The target was a DUF7739 domain-containing protein from an unclassified Streptomyces.

Target sequence: MSTHLVTSHGADFFGHDRYPLPFITGLRDYINGVVPYDERRPLVKLLEHAAAEGAEFTPAQAQAIGEALMKVASHRFTKPKVAAAVRLLAEAAGRAATDGETWDWALTDEKELAT

Starting nanobody, numbered sequentially like the target: QVQLQESGGGLVQPGGSLRLSCAASGSISSMFLLGWYRQAPGKQRELVAAIIGRSRIGYADSVKGRFTISRDNAKNTVYLQMNSLKPEDTAVYYCTALPRSVPKMYWGQGTQVTVSS

Computed backbone of the complex, before any changes:
Amino acid sequence: MSTHLVTSHGADFFGHDRYPLPFITGLRDYINGVVPYDERRPLVKLLEHAAAEGAEFTPAQAQAIGEALMKVASHRFTKPKVAAAVRLLAEAAGRAATDGETWDWALTDEKELAT
Amino acid sequence: QVQLQESGGGLVQPGGSLRLSCAASGSISSMFLLGWYRQAPGKQRELVAAIIGRSRIGYADSVKGRFTISRDNAKNTVYLQMNSLKPEDTAVYYCTALPRSVPKMYWGQGTQVTVSS
């Protein structure tokens, strides 16, 4: 399966980034290990729904997601390659929030979208 | 499932203008990406312009300042206004759409744009 998540506000060509879907679904373990209890369950549920069906996050949602992802990226238990990818995702969320725009997620099997 | 149909291509002199239209058989308001690709003979297909999400717009450097992408959600139509056309803009232009929840990118059949004296 080569389905990827693509997000708006990325650093890539035309401003979107791509992530293998298992990377996104695997964030649950990091979020559960790093993010405070009262924040983690709503966040994991939100991200799992978005990974299954895509999403149009409000700027407020994007800000909250980005802050949580930065906690994951900066945490000492996060593997360096995972931290780098999570930071890129968090930065895209931050750009959407800063610009007051929706932060969009979509699913794709098409390799031409980013290349 | 969405079907896309381009129109508005043709022969134009350098410096001229054309407006491409792309009619969709369904709603375009919820698409993640609405865009235009082009392919010249013997070259790879390249993304020319795209609307990502509600309002984020990107252009290839080669067309920036000359081309404008827009949409009319009520008419389910995407446009590409092409000004100051050059011979190197000669290509088949394709409309494309990517929904959020279906990992399938939809493509039109293409419309020929020829820029020549």

All structures and binding effects described here, however plausible, were computed rather than measured.

The first mutant changed the nanobody's R to K at position 54, in CDR2, and L to K at position 98, in CDR3. R54 had formed a salt bridge with target E56 and rested against T102, while L98 lay against target T108 and L113. The pair seemed to enhance predicted affinity, and this mutant became the parent. K54 only grazed T102, but K98 hydrogen-bonded to the target backbone at L107 and formed a salt bridge with E112. Lysine probably suited this acidic stretch, though the two mutations were not separated.

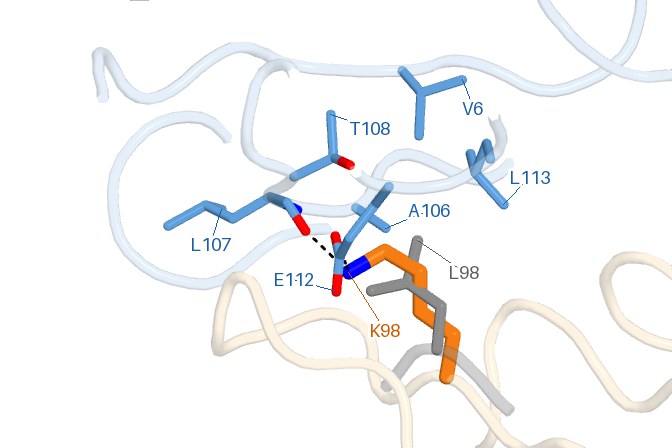
L to K at position 98 with target L107, T108 and E112, the old side chain gray, the new one orange and the target blue. These views use one predicted model apiece and draw its polar contacts as dashes; some don't hold up in repeat predictions, and the text doesn't count them.

Next came L to F at position 33, in CDR1, and P to R at position 103, in CDR3. L33 had just reached target L113, and P103 sat against target L107 and T108. This mutant was predicted to bind less tightly than the parent and was dropped. F33 met target H16 and L113, and R103 gained a hydrogen bond to T3 and a salt bridge with D109. These contacts did not explain the decline, though losing proline's rigidity might.

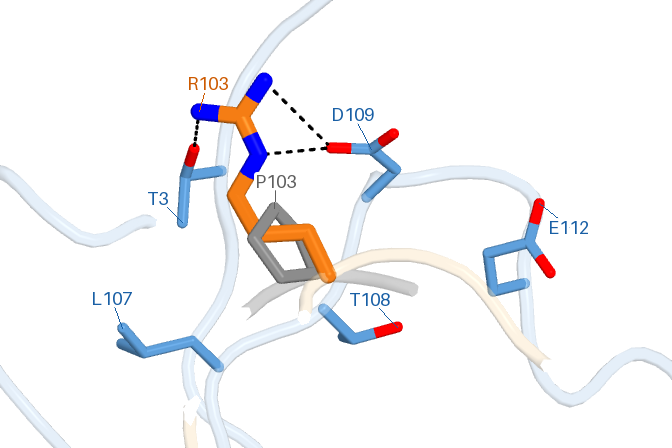
P to R at position 103, beside target T3, L107, T108 and D109.

The third mutant altered CDR3, with V to I at position 102, K to S at 104 and M to A at 105. V102 had brushed target L107, K104 and M105 made backbone hydrogen bonds to target E112, and M105 also lay against E112 and L113. With these mutations in the sequence, computed affinity was higher, and all were carried forward. I102 and S104 made little contact, A105 stayed against E112, and K98 lost its salt bridge. However, the binder's L33 and Y37 closed on target L113, with Y37 hydrogen-bonding to its backbone. Smaller side chains may have let that segment settle against the nanobody.

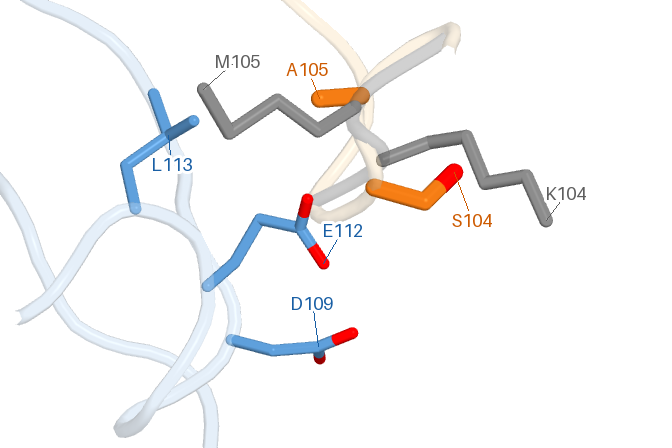
M to A at position 105 and K to S at 104, near target D109, E112 and L113.

K to L at position 98 was then combined with S to R at 104. K98 had bonded to the backbone of target L107 and touched T108 and L113, while S104 skimmed target D109 and E112. The combination seemed to diminish predicted affinity sharply, so the parent stayed. L98 kept only L113, and R104 hardly reached E112. Leucine's side chain cannot donate a hydrogen bond, a plausible part of the cost.

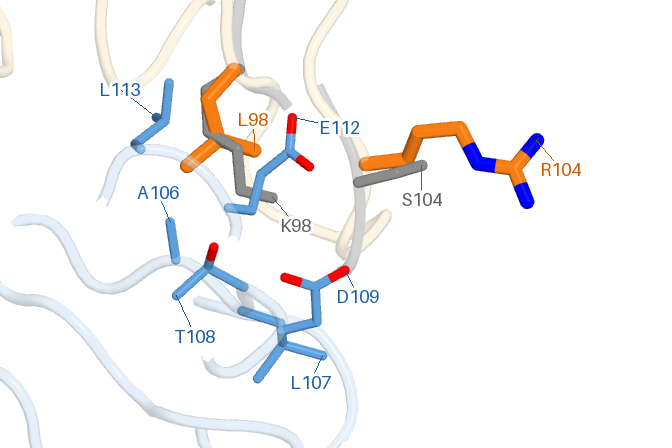
K to L at position 98 and S to R at 104, with target L107, T108, E112 and L113.

The next mutant carried F to D at position 32, in CDR1, and A to V at 50, in CDR2. F32 had covered target V6, T7, D104, W105 and A106, and A50 touched target F14. It was expected to bind far less tightly than the parent, and no reliable complex emerged. Aspartate would put a negative charge on a partly nonpolar patch beside target D104, although valine might also have crowded F14.

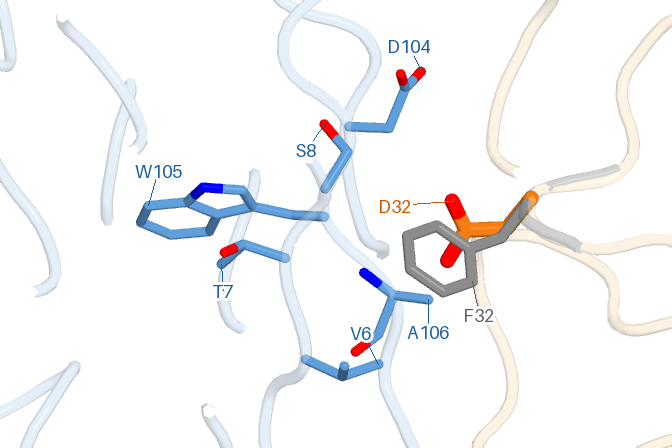
F to D at position 32, laid onto the parent's pose near target V6, D104, W105 and A106.

I to L at position 57, in CDR2, came with K to P at 98. I57 had only grazed target F13, whereas K98 held the backbone of target L107. Once both were present, predicted affinity was much lower, and the mutant could not be placed with confidence. Proline was the likelier culprit, since it removes lysine's amine and constrains the base of CDR3.

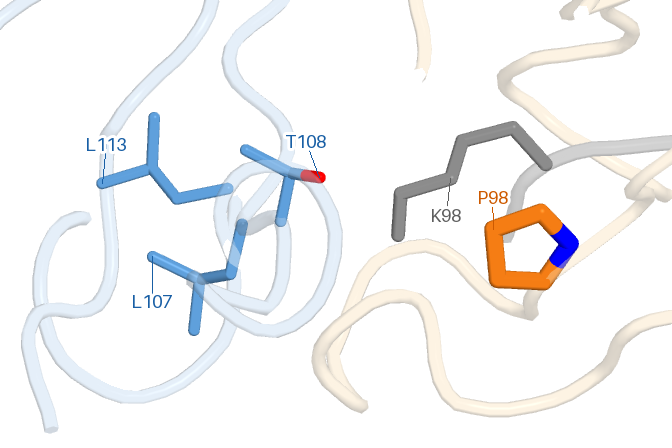
K to P at position 98, beside target L107, T108 and L113.

Another mutant paired K to L at position 98 with A to L at 105. K98 had engaged target L107, T108 and L113, and A105 rested against target E112. These mutations seemed to cut modelled affinity steeply and were discarded. L98 kept only T108, L105 met target E110, and the binder's Y37 let go of L113. Every mutant that removed K98 had fared badly, suggesting that its backbone hydrogen bond mattered, though each carried a second change.

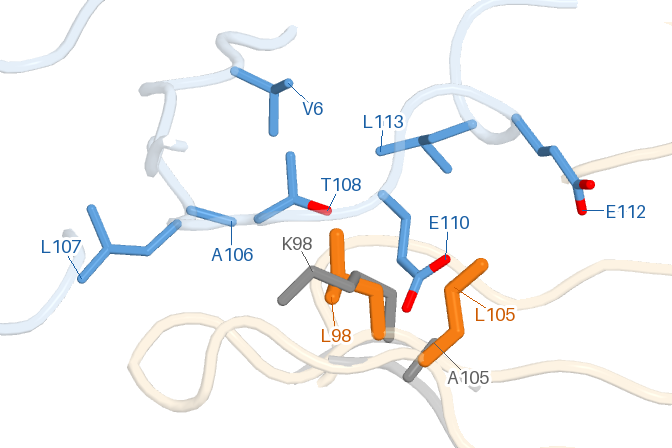
K to L at position 98 and A to L at 105, with target L107, T108, E110 and L113.

I to L at position 52 changed a CDR2 residue that had lain against target S8 and F13. Taken alone, this mutation was predicted to make binding less tight, and it was not kept. L52 retained S8 but traded F13 for H16, while the binder's T96 and W107 lost target L113. Leucine branches farther from the backbone than isoleucine, and that shape may have fitted less well.

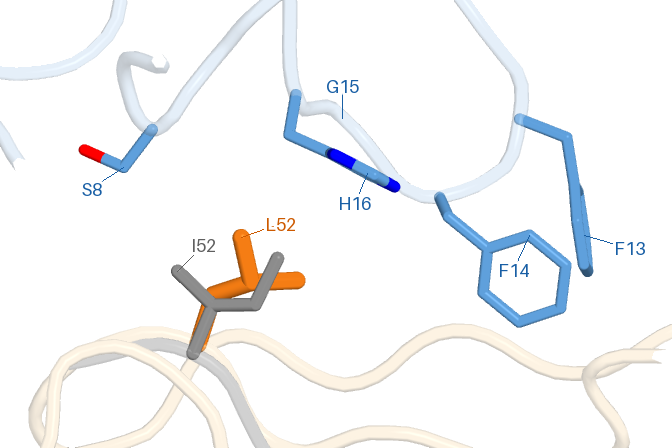
I to L at position 52, among target S8, F13 and H16.

I to T at position 52 replaced the same isoleucine, again beside target S8 and F13. With threonine in the sequence, predicted affinity was higher, and this mutant became the parent. T52 kept S8 and hydrogen-bonded to target H16. Threonine preserves isoleucine's branching while adding a hydroxyl, which probably suited these polar neighbours.

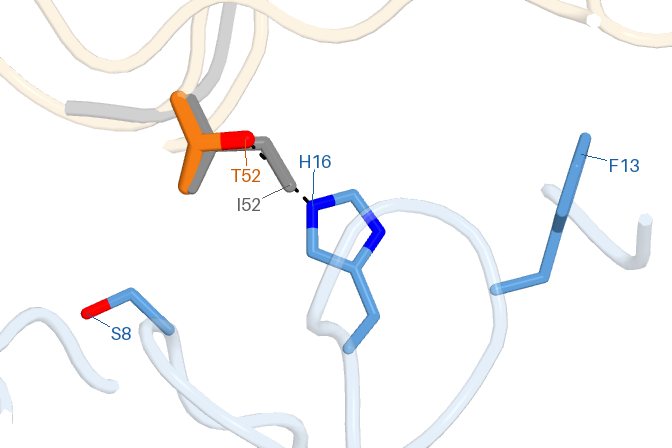
I to T at position 52, with target S8, F13 and H16.

The following mutant had T to D at position 96, R to I at 100 and S to D at 101, all in CDR3. T96 had touched target L113 and S101 target E53. R100 formed salt bridges with target E56 and D104, lay against A106, and hydrogen-bonded to the backbone at A55 and L107. The set seemed to diminish predicted affinity greatly, leaving no dependable binding geometry. Removing a positive charge and adding negative ones probably clashed with this acidic surface.

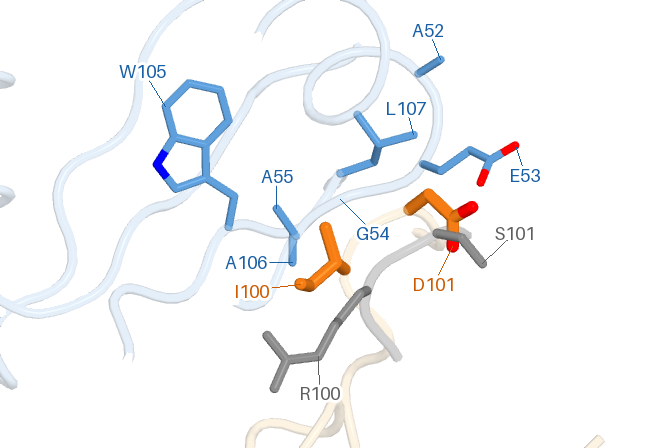
R to I at position 100 and S to D at 101, laid onto the parent's pose near target E53, A55 and L107.

R to L at position 56 altered a CDR2 residue that had hydrogen-bonded to target H9 and formed salt bridges with D99 and E101. On its own, this mutation was expected to make binding far weaker than the parent's. L56 only skimmed target F14 and G15, and the binder's F32 lost target T7 and W105. Arginine's reach and charge apparently anchored this side of the interface.

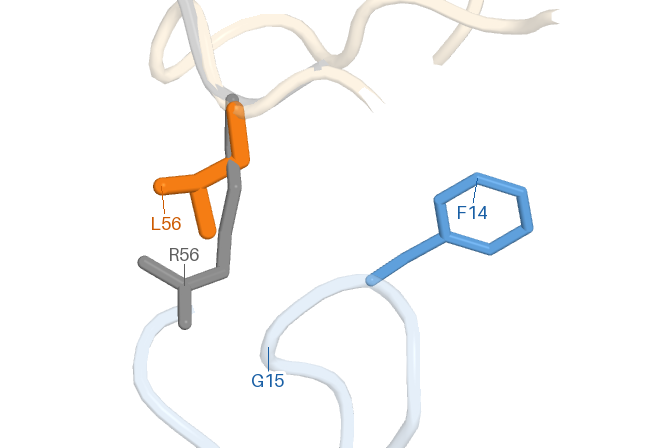
R to L at position 56 near target F14 and G15, with the parent laid onto the new pose.

F to W at position 32 was tried with Y to E at 59, in CDR2. F32 had spanned target V6, T7 and D104 through A106, while Y59 brushed target F14. With both in place, computed affinity was much lower. W32 kept only V6 and A106, E59 remained marginal, and the binder's T52 lost its hydrogen bond to H16. Tryptophan may have been too large, though the added negative charge could also have contributed.

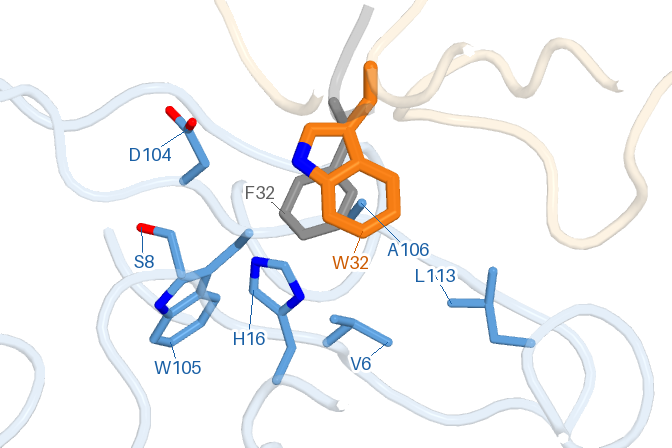
F to W at position 32, with target V6, D104, W105 and A106.

Then came F to H at position 32, R to Y at 100 and A to R at 105. F32 had covered the patch around target V6, R100 paired with target E56 and D104, and A105 sat against target E112 and L113. Together they seemed to weaken predicted binding severely, and no trustworthy complex formed. Tyrosine could not replace the salt bridges and histidine is more polar than phenylalanine, but the blame could not be divided.

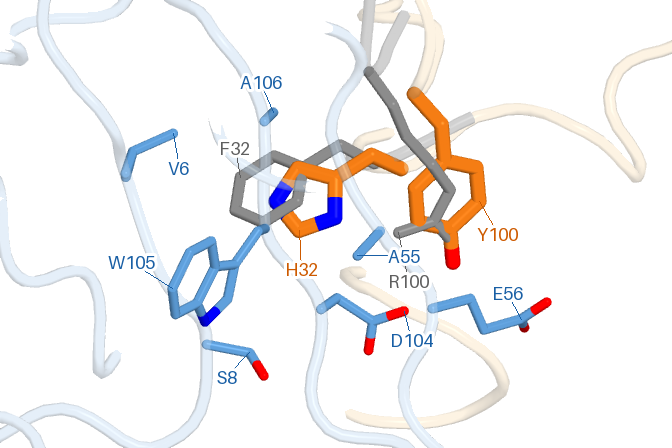
R to Y at position 100 and F to H at 32, laid onto the parent's pose near target V6, E56 and D104.

L to T at position 33 accompanied K to N at 54. In this parent, L33 touched target H16 and L113, and K54 formed a salt bridge with target E56 and leaned on T102. The mutant was predicted to bind much less tightly, with its placement unresolved. Either the reduced nonpolar surface or the lost charge might have been responsible.

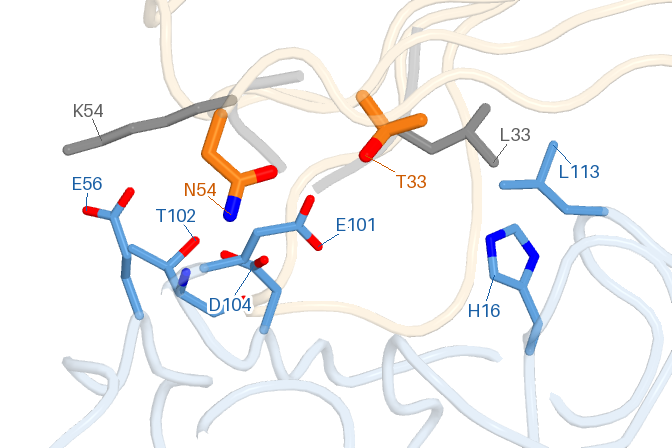
L to T at position 33 and K to N at 54, laid onto the parent's pose near target H16, E56 and L113.

K to N at position 54 was also combined with R to N at 56 and P to T at 103. K54 had paired with target E56, R56 with target D99 and E101, and P103 lay along target T108 and D109, making a backbone hydrogen bond to D109. Once these were introduced, expected affinity was far lower. N54 and T103 made only glancing contacts, and N56 had no lasting partner. Short, neutral amides presumably could not hold the target's carboxylates.

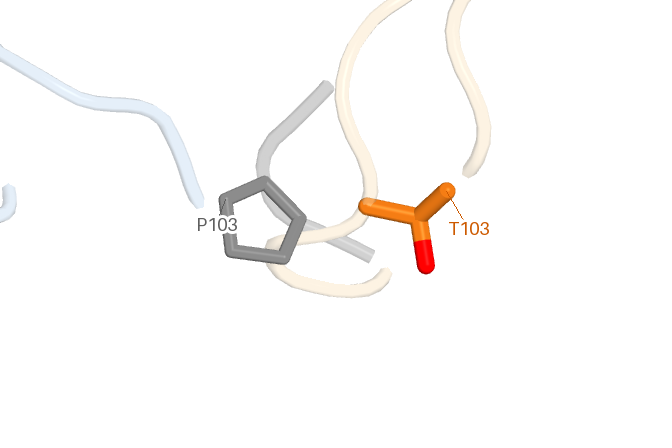
P to T at position 103, with the parent laid onto the new pose and no target residue close enough to draw.

L to T at position 33 was next made by itself, replacing the leucine against target H16 and L113. It seemed to diminish predicted affinity drastically, and no convincing complex was found. This mutation was therefore sufficient without any change at position 54. Threonine was probably too short and polar to span those target residues.

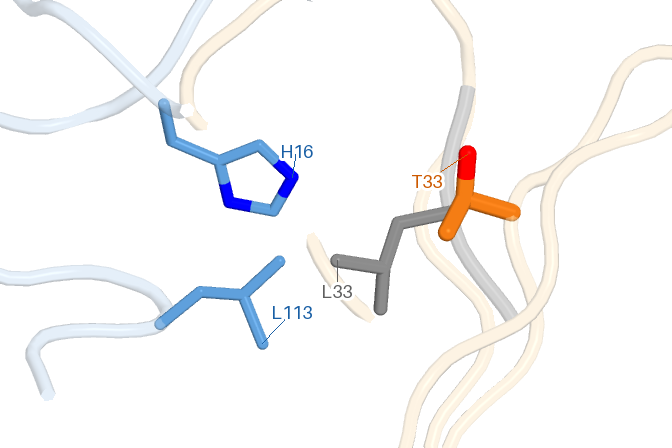
L to T at position 33, laid onto the parent's pose beside target H16 and L113.

A further mutant carried F to R at position 32, L to N at 33 and R to G at 56. F32 had rested on the patch around target V6, L33 on target H16 and L113, and R56 reached target H9, D99 and E101. It was expected to bind far less tightly than the parent, and its position remained uncertain. It probably sacrificed both the nonpolar contacts of CDR1 and a charged anchor in CDR2.

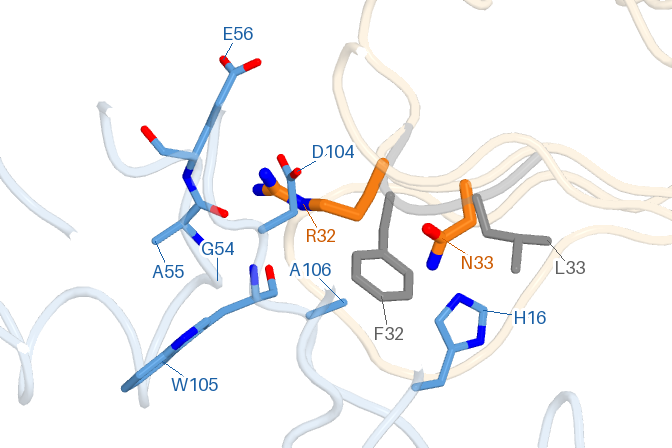
F to R at position 32 and L to N at 33, laid onto the parent's pose near target H16, D104 and W105.

F to L at position 32 came with S to Q at 104. F32 had lain across target V6, T7 and D104 through A106, whereas S104 merely brushed target D109 and E112. With this pair in the sequence, predicted affinity was much lower, and no reliable arrangement emerged. Given how little S104 touched, the likelier cause was that leucine could not reproduce phenylalanine's flat ring.

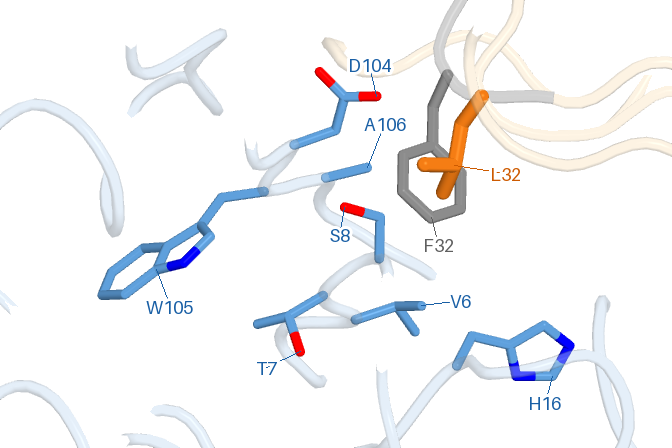
F to L at position 32, with target V6, T7, W105 and A106.

L to I at position 33, T to L at 52 and R to K at 100 were made together. L33 had touched target H16 and L113, T52 hydrogen-bonded to H16, and R100 engaged target A55, E56, D104, A106 and L107. The combination seemed to reduce computed affinity greatly. I33 kept its partners, but L52 shifted to target F14, and K100 lost the A55 hydrogen bond and the D104 salt bridge. Lysine probably could not match arginine's forked reach, although leucine at 52 had already been unfavorable alone.

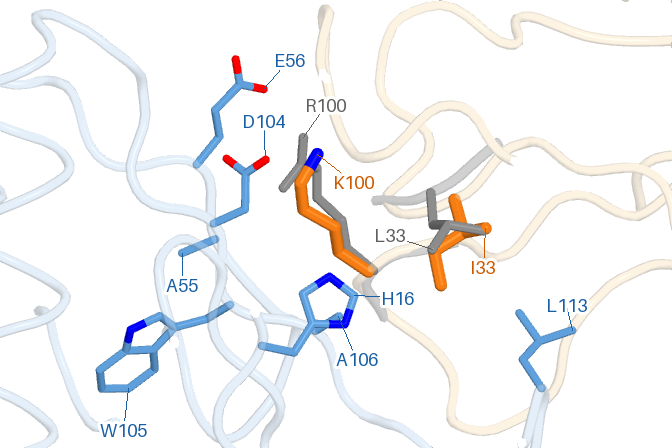
R to K at position 100 and L to I at 33, with target H16, A55, E56, D104 and L113.

The best design was thus the parent established by I to T at position 52, which also carried K54, K98, I102, S104 and A105. It was predicted to bind far better than the starting nanobody, through a confidently modelled interface.

Final sequence: QVQLQESGGGLVQPGGSLRLSCAASGSISSMFLLGWYRQAPGKQRELVAAITGKSRIGYADSVKGRFTISRDNAKNTVYLQMNSLKPEDTAVYYCTAKPRSIPSAYWGQGTQVTVSS

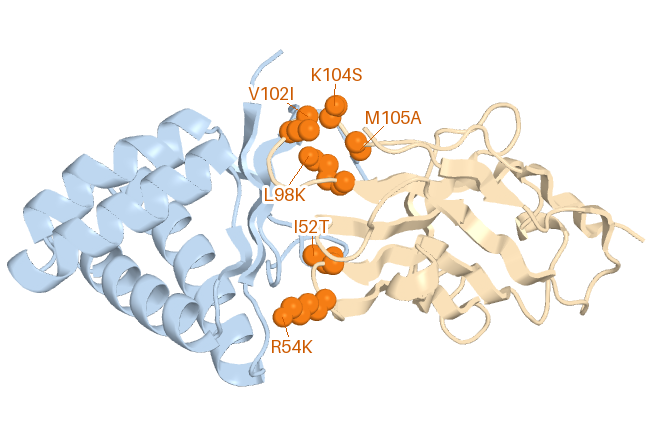
The final complex, with the target pale blue, the nanobody pale orange and side chains differing from the start as orange spheres.

Overall, the predictions favored positive charges around a nonpolar centre. The binder's R56 served target H9, D99 and E101, R100 served target E56 and D104, K54 also reached E56, and K98 held the target backbone at L107. In the centre, they favored phenylalanine at 32 over target V6 and A106, leucine at 33 against target H16 and L113, and a small, polar threonine at 52 to bond with H16. P103 and the small S104 and A105 suited the stretch from target T108 to L113, with framework Y37 and W107 holding its end.

The clearest things to avoid, each tested alone, were leucine at 52 or 56 and threonine at 33. Combined mutations also argued against replacing F32, K98 or R100, adding bulk at 104 or 105, and bringing acidic side chains to this already acidic surface.